# Mutating a nanobody against a bacterial RES domain-containing protein

The target, a bacterial RES domain-containing protein: MDAWRLVKKRYASAPLDPVGARRYGGRWNSKGTDALYAADSISLAALEILVHLHNNDILTHFLLCKLALPDSSIMTLAQEDLPHNWRGDPPPASTQAIGDQWLRANLALALRVPSTVIPQQYNLLINPRHSDFPALLGNLDCEGFHFDPRLAGQ

The starting nanobody binder, numbered sequentially along its chain: EVQLVESGGGLVQPGGSLRLSCAASGFTFDAVMMGWFRQAPGQEREFVAWIWIGTGSTYYSDSAKGRFTISRDNAKNTVYLQMNSLKPEDTGVYFCAKMEAVPSTQTLRISWGQGTQVTVSS

Computed backbone of the complex, before any changes:
């Protein structure tokens, strides 16, 4: 399947760098754990970044990267198994602990995890330490992306 | 069919000890991670400890380090949480959890036990 990652253009030299998630944590990783996030559609990737952007950043240049993930390299987290607080803000320790242990166990290249933005859709938690990750980098396909100016109140 | 049955909870005074057990059945006891979470009323479910059943590798929350020890008995399909130097803030329901890859469906499943109450009160 194809997964999608949207990054600010200033990060174009390393669009799959896990440093942001390692430094700040995410919903499915704690600070200090390497992780990479993508979405299962371009529109979800856009929404996931928009919910955290300042208006001044919406009109800047982005890079949209397509990640070609073999279906055999993807696991799906059963959403019905999650504790009730999984959608909490800030991200709860429970979901971070689940993601941290999946990453440490190195079970697959990617895990489909539910989106808090669109719960019927999936984000992808990608393990940059998995042996299949270098091939993902070698097949990366990126293009320029701009949000519609109306999203910034224009 | 996965079954996780916790036992060993109870009432204890501050500074006391308890040992929780989680008996597990209905899966292969070698390619899974098992652990403990806790939840006080009105609070979020909090990570306590994980153990990788195959290797015995352990992971602890900051609040558990140095006071709690997770261990396994693979012959009995059981994990334990030894809790020492208990504090009132350790009060809550302790849930056994299992994280397992299901290769036939490419699914990561998380199973939860019913929980066992731990109360630390003077």

All structures and binding effects here are computed predictions, and none was measured.

## Round 1: Y59->T

Is the Y59->T variant predicted to hold onto the target as well as the starting design? Yes, about as well, so the start remains the running best.

In the binder's CDR2, Y59 rests against target Q101 and R104. Threonine instead hydrogen-bonds to R104, as does binder S57, so polar contacts may make up for the lost ring.

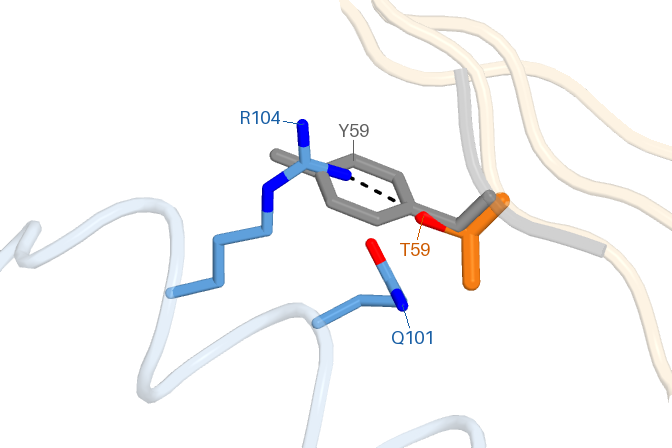
Y59->T beside target Q101 and R104, with the old side chain gray, the new one orange and target residues blue. Throughout, dashed lines are the polar contacts of just the one model drawn; some don't hold up in repeat predictions, and the text doesn't count them.

## Round 2: W50->Y and Y59->R

Would W50->Y with Y59->R leave binding unaffected? No, predicted binding drops sharply.

Binder W50 and Y59 both lie against Q101 on a target helix, and the variant cannot be placed reliably. Tyrosine may fill the tryptophan's space poorly, or arginine may repel target R104.

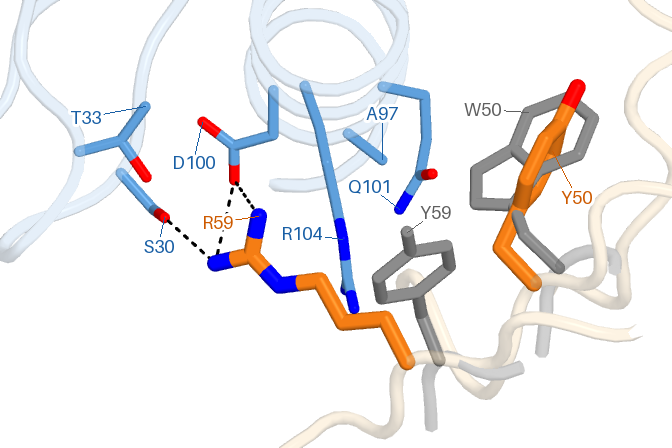
W50->Y and Y59->R near target A97, D100, Q101 and R104.

## Round 3: I110->D

Is the I110->D variant expected to bind less well than the running best? Yes, far less well.

In CDR3, binder I110 nestles against target L77, D81 and I98. No dependable binding mode emerges with aspartate, probably because it brings a negative charge beside two hydrophobic side chains and another acid.

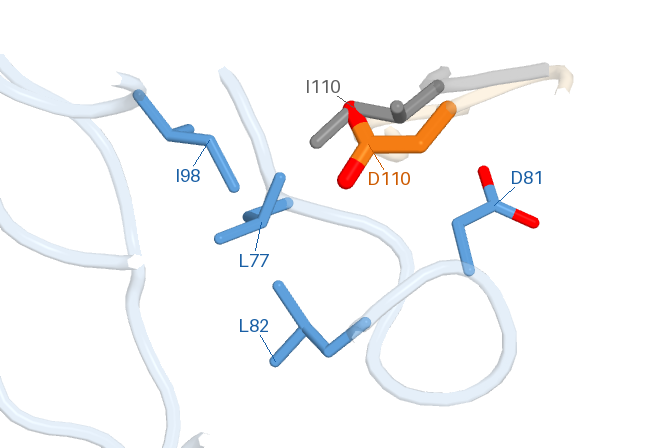
I110->D overlaid on the earlier pose, among target L77, D81, L82 and I98.

## Round 4: W50->M and T107->V

Does the variant with W50->M and T107->V hold on as well as before? No, it is predicted to hold on less well.

Methionine still touches target Q101, and binder position 107 only grazes target M75, T76 and A78 with either side chain. The contacts do not explain the loss.

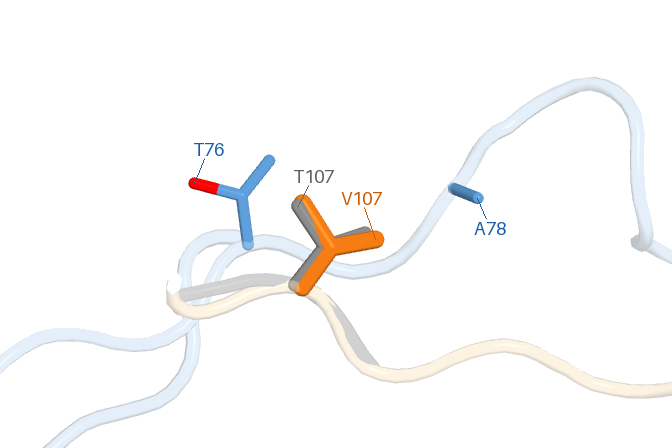
T107->V next to target T76 and A78.

## Round 5: L108->H and I110->L

Is it true that L108->H with I110->L would leave binding unchanged? No, computed binding falls steeply.

Binder L108 sits in a hydrophobic patch of target M75, L77, W102 and L111, with binder I110 alongside. The variant's position on the target is uncertain. Polar histidine seems the harsher change, though this pair cannot separate the two.

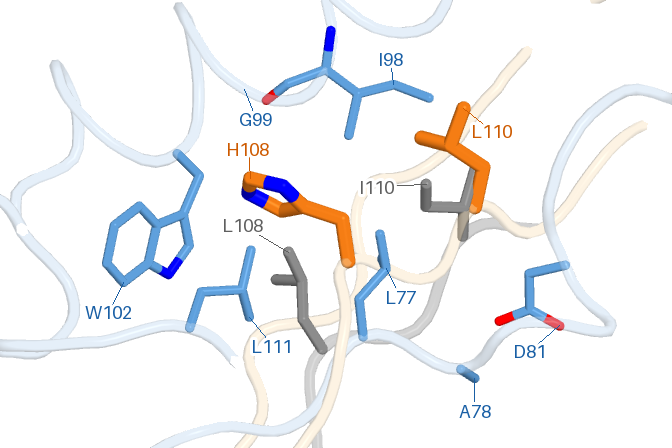
L108->H and I110->L overlaid on the earlier pose, with target L77, I98, W102 and L111.

## Round 6: W50->Y and Q106->I

Does the variant with W50->Y and Q106->I bind less well than the running best? Yes, its predicted binding is much weaker.

The side chain of binder Q106 hydrogen-bonds to the target backbone at D71 and I74, which isoleucine's cannot do. No convincing complex forms, but W50->Y, shared with round 2, could equally be responsible.

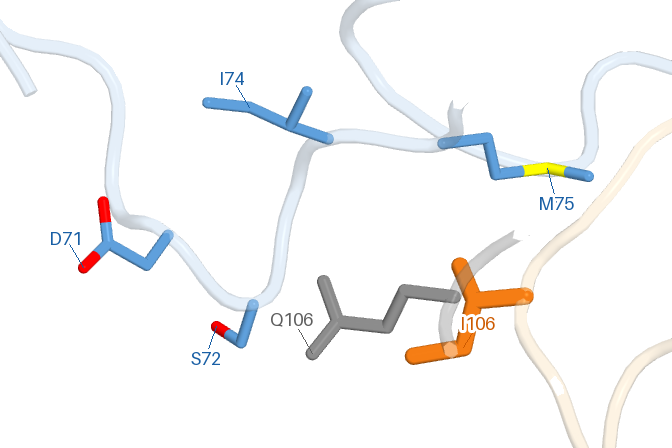
Q106->I near target D71, S72, I74 and M75.

## Round 7: L108->T and R109->H

With L108->T and R109->H, does the binder keep its grip? No, the modelled grip is far weaker.

Threonine offers the target's hydrophobic patch less surface than leucine. Histidine, mostly uncharged, is unlikely to replace the salt bridges from binder R109 to target E80 and D81. Either loss could explain why the variant finds no clear placement.

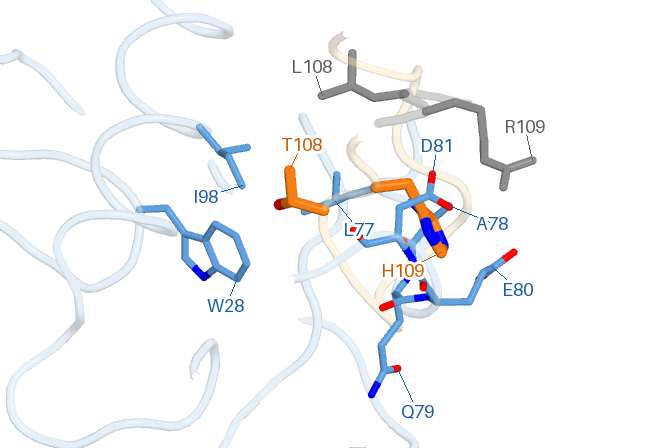
L108->T and R109->H overlaid on the earlier pose, near target L77, A78, E80 and D81.

## Round 8: L108->I

Would L108->I leave binding unaffected? Yes, predicted binding is essentially unaffected, and the running best keeps leucine.

Isoleucine meets the same target M75, L77, W102 and L111 and preserves the backbone hydrogen bonds to target T76 and A78. The patch appears to accept either branching pattern.

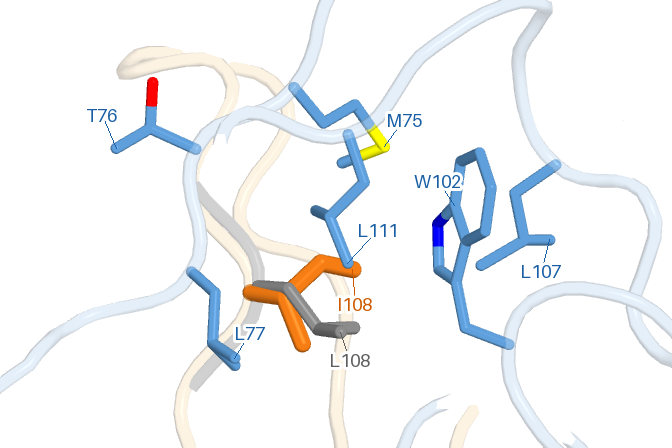
L108->I against target M75, L77, W102 and L111.

## Round 9: Q106->N

Does the Q106->N variant bind less well than the running best? No, it is predicted to bind about as well, and is not carried forward.

The shorter asparagine loses the hydrogen bonds to target D71 and I74 but keeps the backbone pairing with target T76. Those side-chain bonds therefore look dispensable.

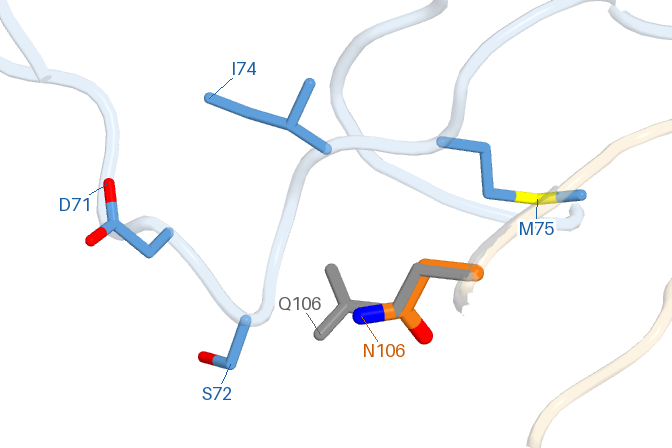
Q106->N beside target D71, S72 and I74.

## Round 10: Y59->E and L108->M

Does the variant with Y59->E and L108->M still hold on as well? Yes, about as well in the prediction, so the running best stands.

Glutamate trades tyrosine's packing for a salt bridge with target R104. Methionine keeps most of leucine's contacts but misses target L111, while binder M99 gains contact with target I98. These shifts may be minor or may cancel.

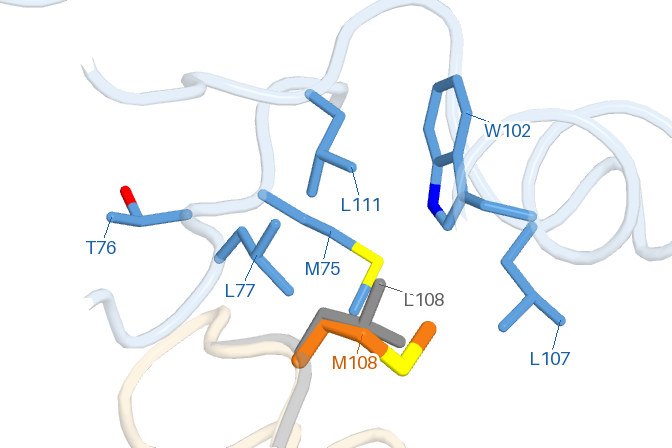
L108->M among target M75, L77, W102 and L111.

## Round 11: Y59->H

Is it true that Y59->H would leave binding as it is? Yes, computed binding hardly moves, and tyrosine stays.

Histidine gives up target Q101 but both touches and hydrogen-bonds to target R104, and binder M99 again reaches target I98. Quite different side chains seem able to partner R104.

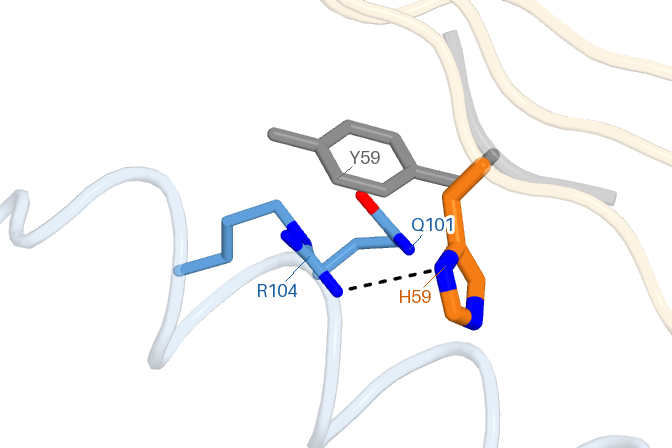
Y59->H beside target Q101 and R104.

## Round 12: W50->Y and R109->K

Does the variant with W50->Y and R109->K bind less well than the running best? Yes, it is expected to bind far less well.

Lysine preserves the positive charge facing target E80 and D81, yet no reliable complex emerges. Three pairs containing W50->Y have now fared this badly, which casts suspicion on it, although none isolates it.

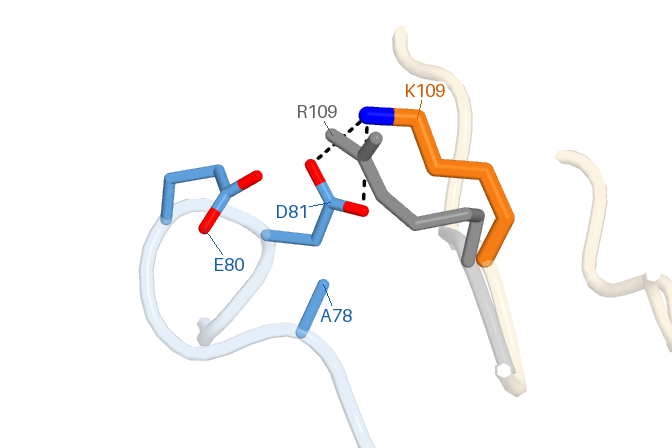
R109->K near target A78, E80 and D81.

## Round 13: Q106->N and L108->D

With Q106->N and L108->D, does the binder hold on as before? No, its predicted hold is much poorer.

The variant has no trustworthy placement. Since Q106->N alone is tolerated, L108->D is the likely cause: burying a charge against target M75, L77 and W102 should be costly.

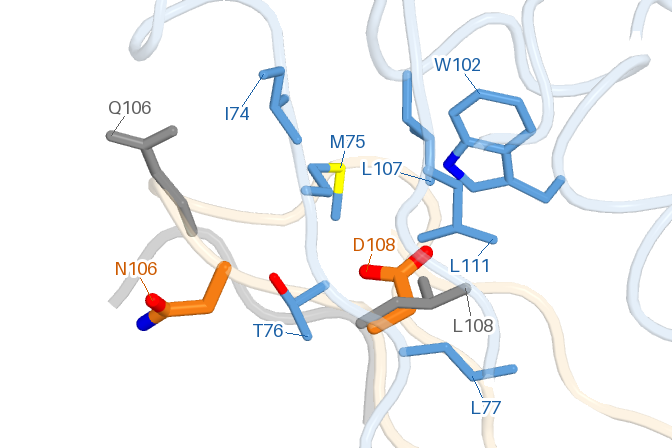
Q106->N and L108->D overlaid on the earlier pose, with target I74, M75, L77 and W102.

## Round 14: W52->E and I110->L

Would W52->E with I110->L leave binding unaffected? No, predicted binding rises, and this variant becomes the running best.

In CDR2, binder W52 leans on target A105, whereas glutamate finds no lasting partner. Leucine at 110 retains the contacts with target L77, D81 and I98, and binder M99 also meets I98. A snugger hydrophobic fit may help, but neither mutation can be credited alone. Leucine's acceptance here points to L108->H as the trouble in round 5.

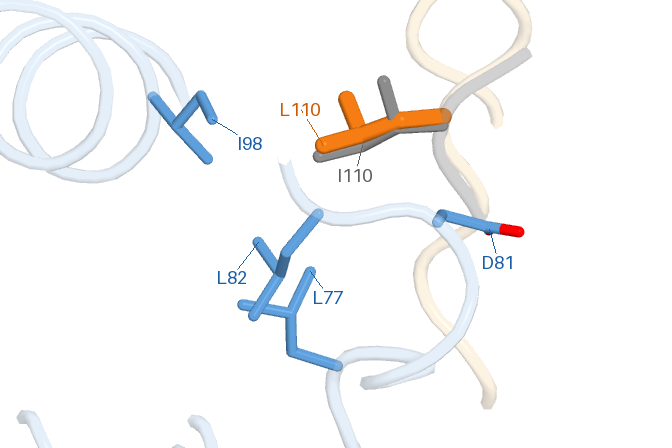
I110->L among target L77, D81, L82 and I98.

## Round 15: L108->I

Does adding L108->I make the new running best bind less well? No, modelled binding is about the same, and leucine is retained.

As in round 8, isoleucine preserves the hydrophobic contacts and the backbone bonds to target T76 and A78. Having leucine at binder position 110 does not seem to alter that tolerance.

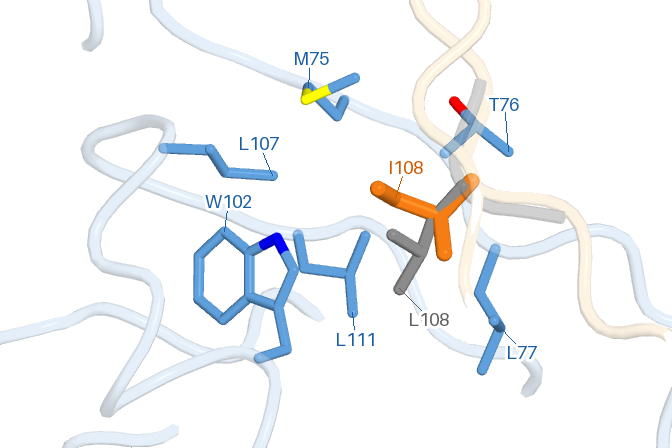
L108->I with target M75, T76, L77 and W102.

## Round 16: F29->P and Q106->R

Does the variant with F29->P and Q106->R still hold on as well? Yes, and it is predicted to hold even better, so both mutations join the running best.

Binder position 29, in CDR1, makes no persistent target contact before or after. Arginine at 106 keeps the bonds to target D71 and T76, loses that to I74 and adds contact with S72. Binder R109 also recovers a salt bridge to target E80 seen in the starting design. The gain could come from these contacts or from proline shaping CDR1.

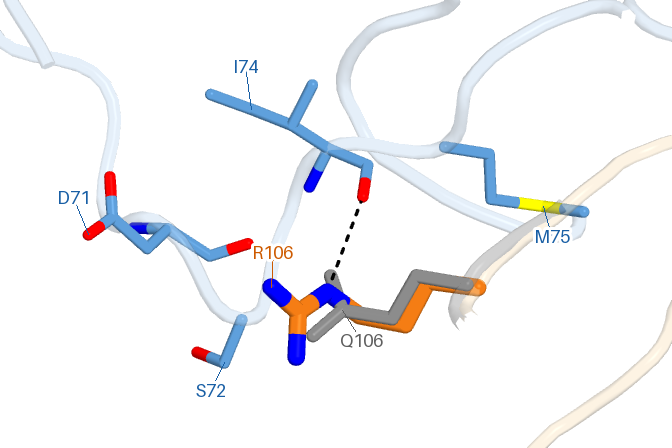
Q106->R beside target D71, S72, I74 and M75.

## Round 17: M33->A

Is it true that M33->A would leave binding unaffected? No, predicted binding rises greatly, making this the running best.

In CDR1, alanine still touches target Q101, as methionine does. Binder W50 now hydrogen-bonds to the backbone of target A97, and binder E52 to target Q101. Meanwhile, binder Y59 loses target Q101, and binder R109 loses its bridge to target E80. Removing bulk plausibly lets CDR2 settle better against the target helix.

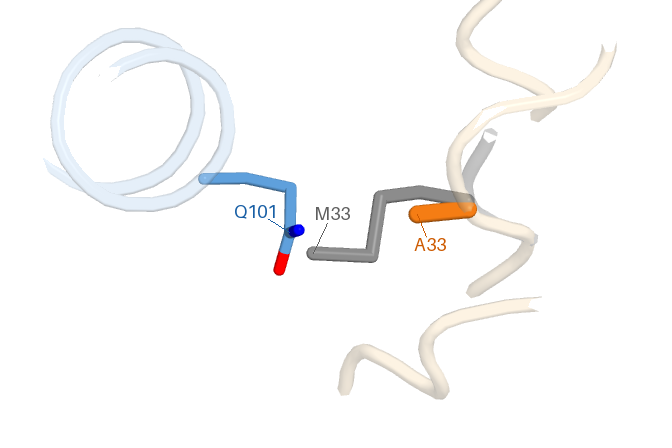
M33->A next to target Q101.

## The resulting design

The overall best carries F29->P, M33->A, W52->E, Q106->R and I110->L. It is predicted to bind far better than the start, with a confidently modelled interface.

Its sequence: EVQLVESGGGLVQPGGSLRLSCAASGFTPDAVAMGWFRQAPGQEREFVAWIEIGTGSTYYSDSAKGRFTISRDNAKNTVYLQMNSLKPEDTGVYFCAKMEAVPSTRTLRLSWGQGTQVTVSS

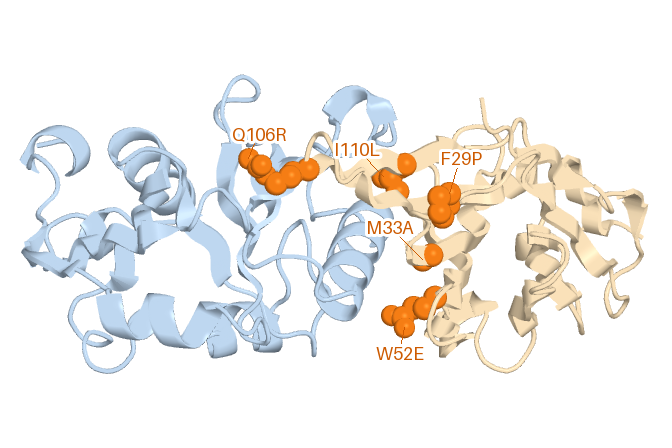
The whole final complex, with the target pale blue, the binder pale orange and side chains that differ from the start as orange spheres.

## What this target wants from a binder

The predictions favor a CDR3 whose backbone pairs with target T76 and A78, flanked by hydrophobic anchors. Binder position 108 suits leucine or isoleucine, and apparently methionine, against target M75, L77 and W102. Position 110 suits leucine or isoleucine against target I98. Avoid aspartate at either, and probably other polar residues at 108. Binder R109 complements target D81, while position 106 accepts glutamine, asparagine or arginine.

Along the target helix bearing A97, Q101 and R104, the predictions favor a small alanine at binder position 33, the only gain traced to a single mutation. They also favor keeping binder W50, since every variant replacing it fares worse, albeit always with a second mutation. Binder E52 ends up bonded to target Q101 and salt-bridged to R104, so the benefit of alanine may partly depend on it. Binder position 59 is more permissive, with tyrosine, threonine, histidine and glutamate each able to engage target R104.